Mutating a minibinder against a DUF3617 family protein

The binder covered a surface built mostly from strands, with a short helical stretch and several loops, where hydrophobic and aromatic side chains lay among threonines and acidic residues. That surface belonged to a DUF3617 family protein from Acidithiobacillus. Every structure and effect on binding described here came from computation rather than experiment.

Target sequence: MRLVQTALIMLTLAGPVLVHAATLHRGEWKATTRAAQGVQETYTYCDRGRGWAELINHDAGASCSISHSTVIRSNGHVQFTDKCLLRTPPNGETTTQMHVDMQMSNRGRAFHATITGTGIAGGYQFPISEQVSGHYIGACHQGG

Starting binder, 63 residues: DKKRRNRIVFILLQALIPLLEERKKNGSEKGRKIIRELIDFLRAAVDEDDRREVEIILRRILA

Structure prediction before any mutation:
Amino acid sequence: MRLVQTALIMLTLAGPVLVHAATLHRGEWKATTRAAQGVQETYTYCDRGRGWAELINHDAGASCSISHSTVIRSNGHVQFTDKCLLRTPPNGETTTQMHVDMQMSNRGRAFHATITGTGIAGGYQFPISEQVSGHYIGACHQGG
Amino acid sequence: DKKRRNRIVFILLQALIPLLEERKKNGSEKGRKIIRELIDFLRAAVDEDDRREVEIILRRILA
């Protein structure tokens, strides 16, 4: 009497999920933004996977776009441009253009970014220069 | 922990500080006009949740 076949299909590699440093871990983050002259802000936020807008914190009333030429590298390096327009009554207008250069690390649980660019408000043009560091701290709280 | 400030508000606040420091050294009429216009835009851009904190900051820097 003969043989039962044995079909052995193995296995593949662990996916690039551990290497997909192209995305930050979803959840709650603690971050610090530092600008010139000692201006800084430390805060938490919930990243629900809605793209780079959550990192930038687009204003609710602003019209913003993020470039689709974002460069994502296997080493977790990301570059993109963000442009916003905010109109404030009665005739106020603020525009910004920022270049974001971000390095992710710790399997997408930490990052450091440099943000440079220009803003215009009331006809006055001014430079933007910021550094942002953040790390994942856990699941987001339900509701607020 | 503290809620993030609106992006534009944070940017306008950081634009004001070097101008106000330059005003302390230099006080030009052109500089004063720019500062007033930026403060006006900042106050118009601030939502009500941030207004009190922004006014505290402005009072401190305008001293």

The binder met the target through its N-terminal loop and first two helices. Each design added mutations to the baseline, meaning the best design up to that point.

1. D1L, R7E and L12W changed three binder residues: Asp1 had touched target Thr44, Arg7 had formed a salt bridge with target Glu130, and Leu12 had rested against target Phe126. The modelled interaction got much weaker, and the binder could not be placed reliably. Charge repulsion from Glu130 was plausible, though the mutations were not separated.

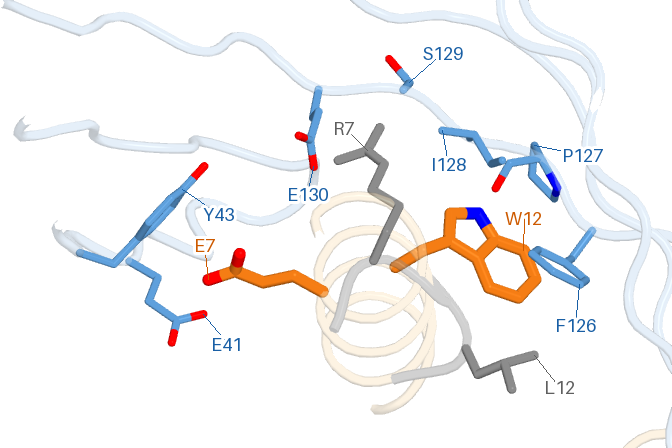
R7E and L12W near target Phe126 and Glu130, with old side chains gray, new ones orange and target residues blue. Throughout, dashed lines are the polar contacts of just the one model drawn; only those that persist from model to model count as bonds in the text.

2. R4Y, R5E and R7L replaced three binder arginines. Arg4 had lain against target Tyr43 and Asn57, while Arg5 and Arg7 had paired with target Glu41 and Glu130. The set was predicted to be strongly deleterious. No dependable binding arrangement emerged, perhaps because those acidic residues lost their positive partners.

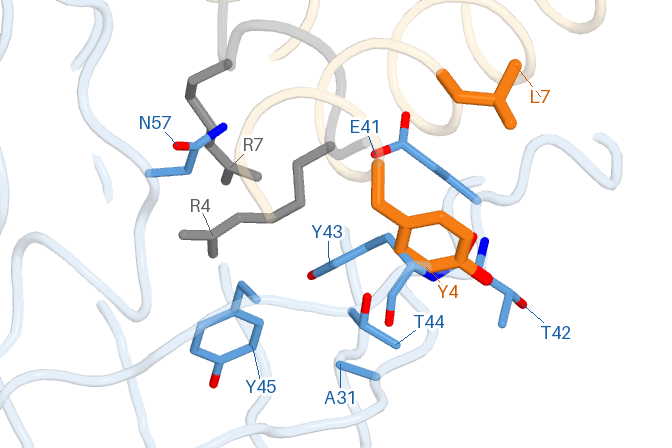
R4Y and R7L, laid onto the earlier pose, near target Glu41, Tyr43 and Asn57.

3. F41I altered a phenylalanine in the binder's second helix that had touched target Gly92. The modelled interaction became much stronger. Binder Ile41 and Leu38 both reached target Ala121, suggesting that a smaller hydrophobic side chain let the helix settle against the target. F41I entered the baseline.

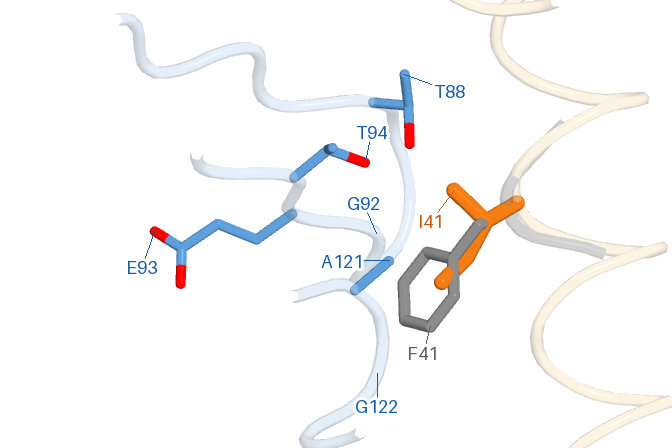
F41I near target Thr88, Gly92 and Ala121.

4. R7F, I41S and A45S replaced binder residues that had contacted target Glu130, Ala121 and Thr88, respectively. Predicted binding fell sharply. The binder shifted, with its Phe7 among target Tyr43, Trp52 and Ile56 and its Ser41 hydrogen-bonded to target Thr88. These contacts apparently could not replace the salt bridge and the earlier hydrophobic fit.

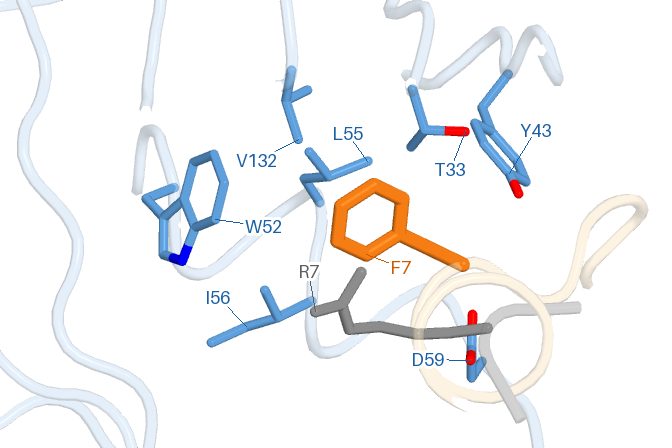
R7F among target Tyr43, Trp52, Leu55 and Ile56.

5. D1S and N6A lay in the binder's opening loop, where Asp1 now paired with target Lys30 and Asn6 grazed target Glu41 and Asp59. The pair was predicted to be beneficial and was carried forward. Binder Ser1 only brushed target Gly144, and Ala6 scarcely reached target Asp59, so the contacts did not explain the gain.

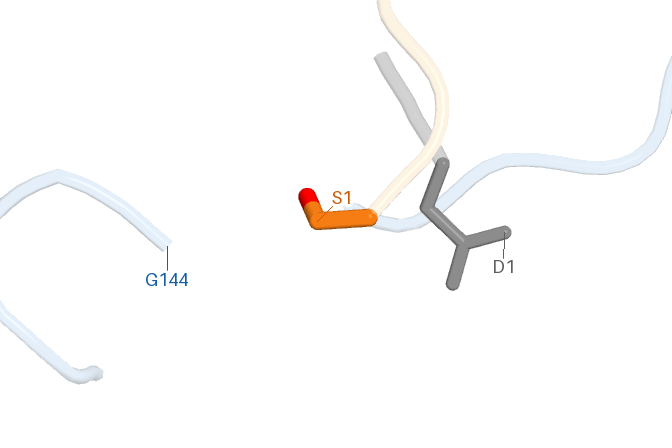
D1S near target Gly144, with the old binder laid onto the new pose.

6. R7E, I17M and A45D spanned both binder helices. Arg7 had bridged to target Glu130, Ile17 had met target Gln37, and Ala45 had skimmed target Leu86 and Thr88. A far weaker modelled interaction followed, without a trustworthy placement. As in design 1, an acid facing Glu130 was one possible cause.

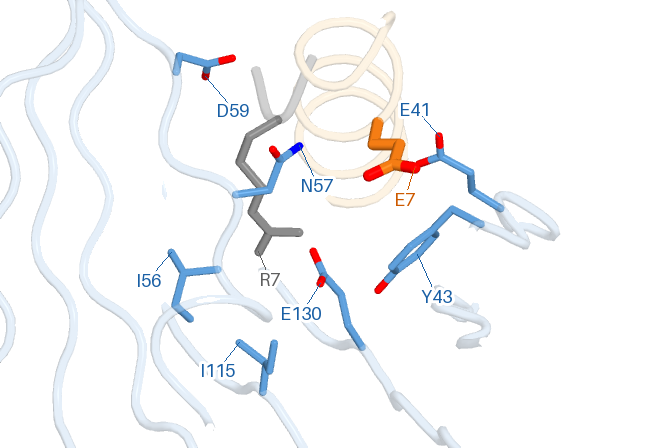
R7E, laid onto the earlier pose, near target Asp59 and Glu130.

7. R4M, I11R and I34T changed binder residues that had contacted target Tyr43, Phe126 and Tyr124, respectively. The combination was predicted to be roughly neutral and was not kept. Binder Met4 lay against target Tyr43 and Tyr45. Binder Arg11 gained a salt bridge to target Glu130 as Arg7 lost its own, so gains and losses may have cancelled.

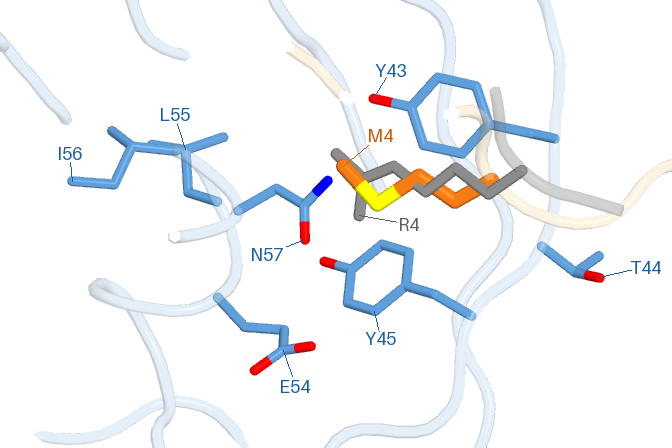
R4M beside target Tyr43, Thr44 and Tyr45.

8. I11V, Q14M and I41T came together. Binder Ile11 had touched target Thr96, Phe126 and Ile128, Gln14 had hydrogen-bonded to target Ser129 and Glu130, and Ile41 had met target Gly92 and Ala121. The modelled interaction got weaker. Val11 no longer reached Thr96, Met14 lacked both hydrogen bonds, and Thr41 made only faint contact; any of these losses could have contributed.

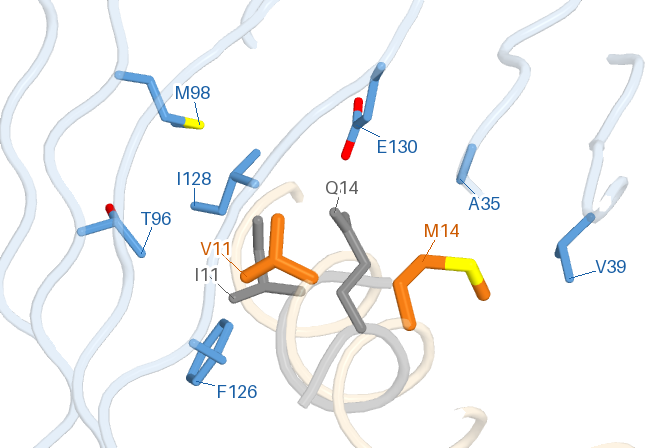
Q14M and I11V near target Ala35, Phe126, Ile128 and Glu130.

9. R7P and L12N fell in the binder's first helix. Besides its salt bridge, Arg7 had made a backbone hydrogen bond to target Asp59, while Leu12 had lightly touched target Thr94, Ala121 and Phe126. The prediction was strongly deleterious, and the binder's position was uncertain. Proline lacks both a charge and a backbone NH, which may have mattered.

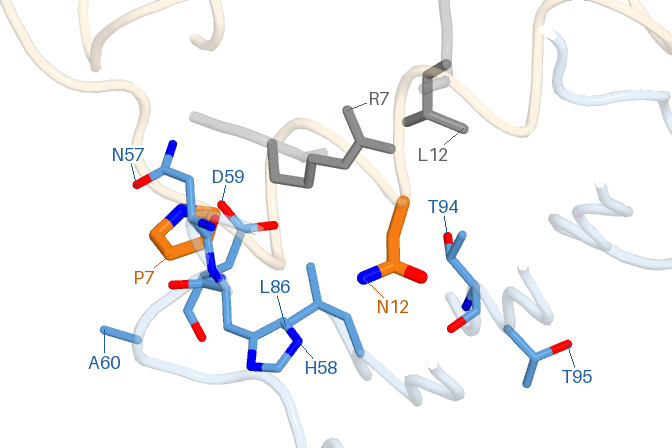
R7P and L12N, laid onto the earlier pose, near target Asp59 and Thr94.

10. I8F enlarged a residue in the binder's first helix that had sat against target Asp59, Leu86 and Thr94. The modelled interaction weakened. The ring reached additional target residues, Ala62, Cys84 and Thr96, so the contacts offered no clear reason for the decline.

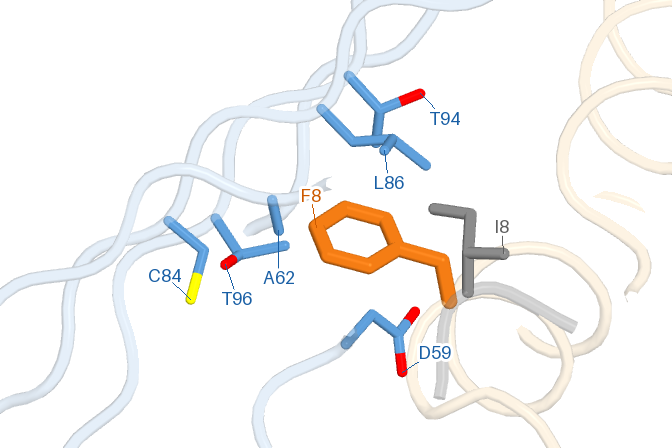
I8F among target Ala62, Cys84, Leu86 and Thr96.

11. I8F, P18H and I34Y combined that mutation with changes to binder Pro18, which had touched target Gln37, and Ile34, which had touched target Tyr124. The trio was predicted to be beneficial and joined the baseline. Binder Phe8 made the same contacts as in design 10, His18 and Glu22 hydrogen-bonded to target Tyr124, and Tyr34 lay against target Gly123 and Tyr124. Since I8F alone was unfavorable, the gain probably depended on one or both of its partners.

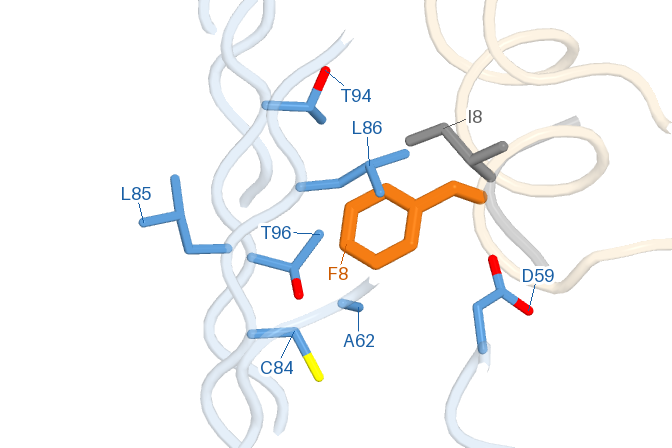
I8F beside target Cys84, Leu85, Leu86 and Thr94.

12. R7P and A44E replaced the binder arginine engaging target Asp59, Met98 and Glu130, and a second-helix alanine resting on target Thr88. The modelled interaction got much weaker. Binder Pro7 touched Asp59 without the hydrogen bond or salt bridge, and Glu44 found no lasting partner. Both losses could have counted.

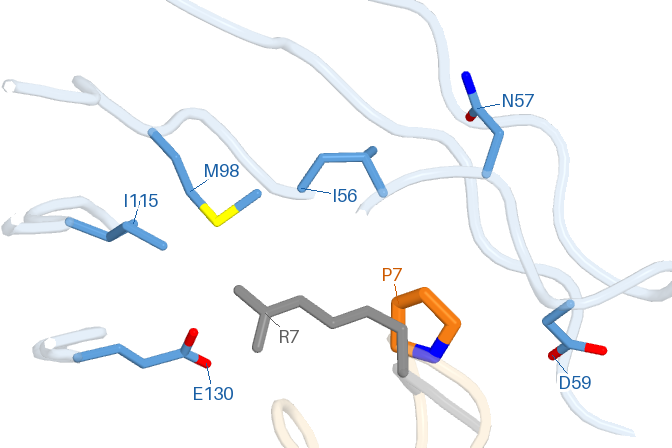
R7P near target Asp59, Met98 and Glu130.

13. E37A trimmed a glutamate in the binder's second helix that had leaned on target Gly122. It was predicted to be deleterious. Ala37 held no consistent contact, probably because it was too short to reach that target loop.

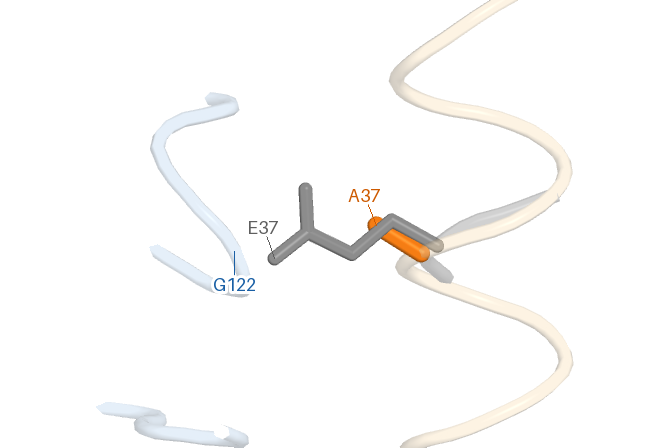
E37A beside target Gly122.

14. L12N changed only the binder leucine that lightly touched target Thr94 and Ala121. Modelled binding dropped steeply. Asn12 hydrogen-bonded to Thr94, but binder Phe8 and Ile11 both lost contact with target Thr96. The leucine may have supported the neighboring hydrophobic contacts in a way a polar amide could not.

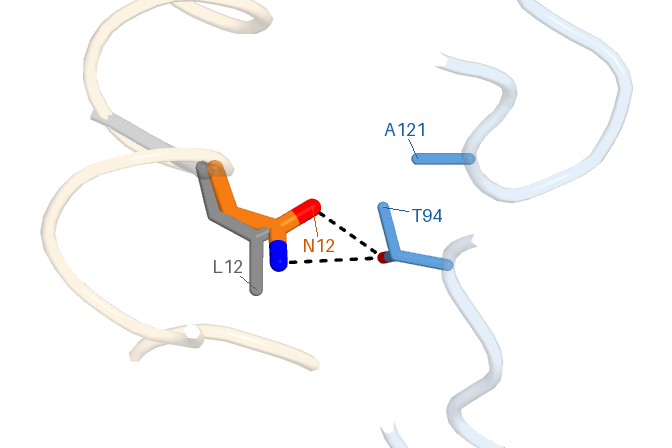
L12N near target Thr94 and Ala121.

15. K3N replaced a lysine in the binder's opening loop that had only grazed target Glu41. The result was a weaker modelled interaction. Asn3 made the same faint contact, leaving the cause unclear, although less positive charge near an acidic surface might have contributed.

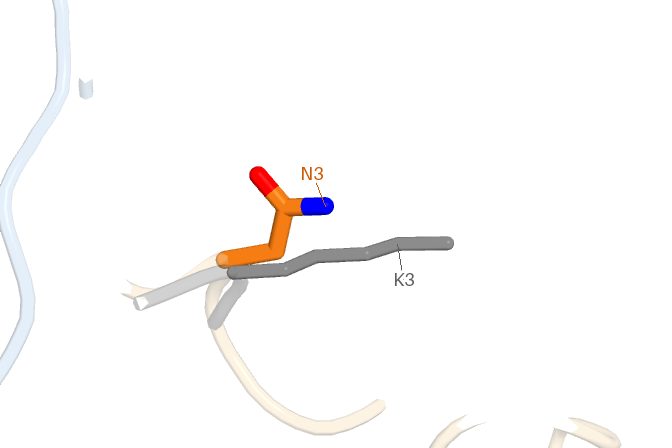
K3N, with no target residue close enough to be drawn.

16. R7P, on its own, replaced the binder arginine that had engaged target Asp59, Met98 and Glu130. The mutation was predicted to be strongly deleterious. Pro7 merely brushed target Ile56, Asn57 and Asp59. The lost salt bridge and backbone hydrogen bond were likely reasons, and this mutation could have accounted for much of the decline in designs 9 and 12.

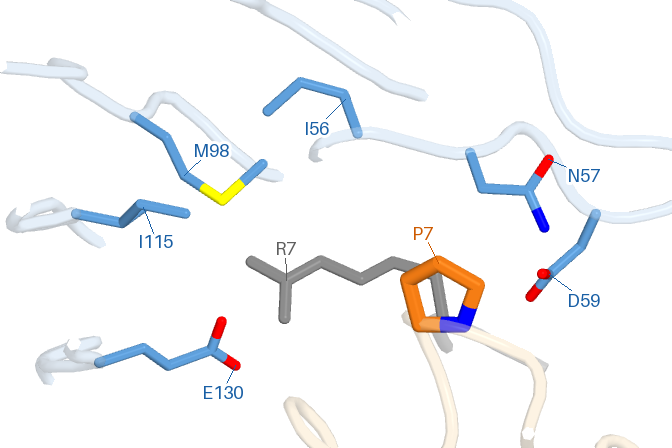
R7P near target Ile56, Asn57, Asp59 and Glu130.

17. I17Y placed an aromatic ring where the binder's first helix had touched target Gln37. The modelled interaction got weaker. Tyr17 reached target Gln37 and Val39, but binder Leu13 lost Val39 and binder Gln14 lost Gln37, suggesting that the ring displaced its neighbors.

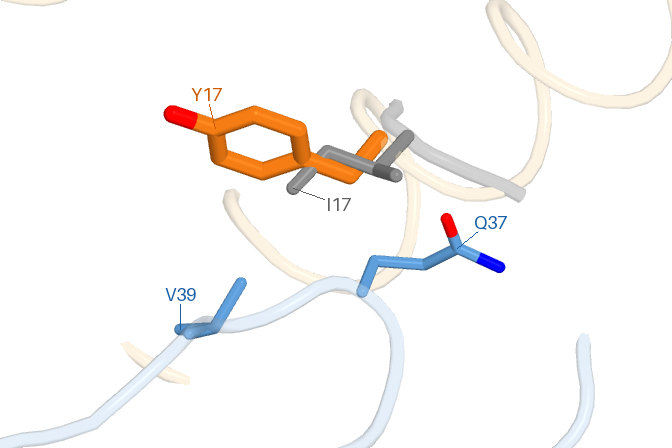
I17Y beside target Gln37 and Val39.

The best design overall was design 11, carrying D1S, N6A, I8F, P18H, I34Y and F41I. Its interface was predicted with confidence, and its modelled interaction was much stronger than the starting binder's.

Final sequence: SKKRRARFVFILLQALIHLLEERKKNGSEKGRKYIRELIDILRAAVDEDDRREVEIILRRILA

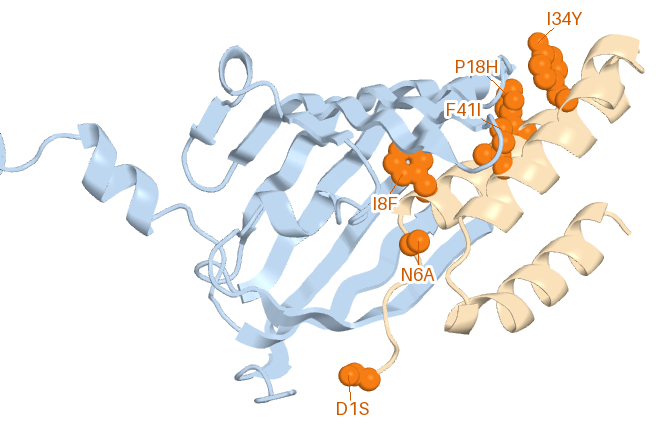
The final complex, with the target pale blue, the binder pale orange and side chains that differ from the start as orange spheres.

The predictions favored a positively charged binder N-terminus facing target Glu41, Asp59 and Glu130. Binder Arg7 stood out, since every design that replaced it fared much worse. Along the first helix, the favored design set hydrophobic Phe8, Phe10 and Ile11 against the target's strands, kept Leu12 beside them, and hydrogen-bonded Gln14 to target Glu130, though Phe8 itself was never shown to beat isoleucine.

Farther along the binder, the predictions favored isoleucine over phenylalanine at position 41, glutamate over alanine at 37, and His18 with Tyr34, tested only together, around target Tyr124. They argued against proline at binder position 7, asparagine at 3 or 12, and bulky tyrosine at 17. Extra contacts did not guarantee stronger predicted binding, and residues that hardly met the target were not always free to change.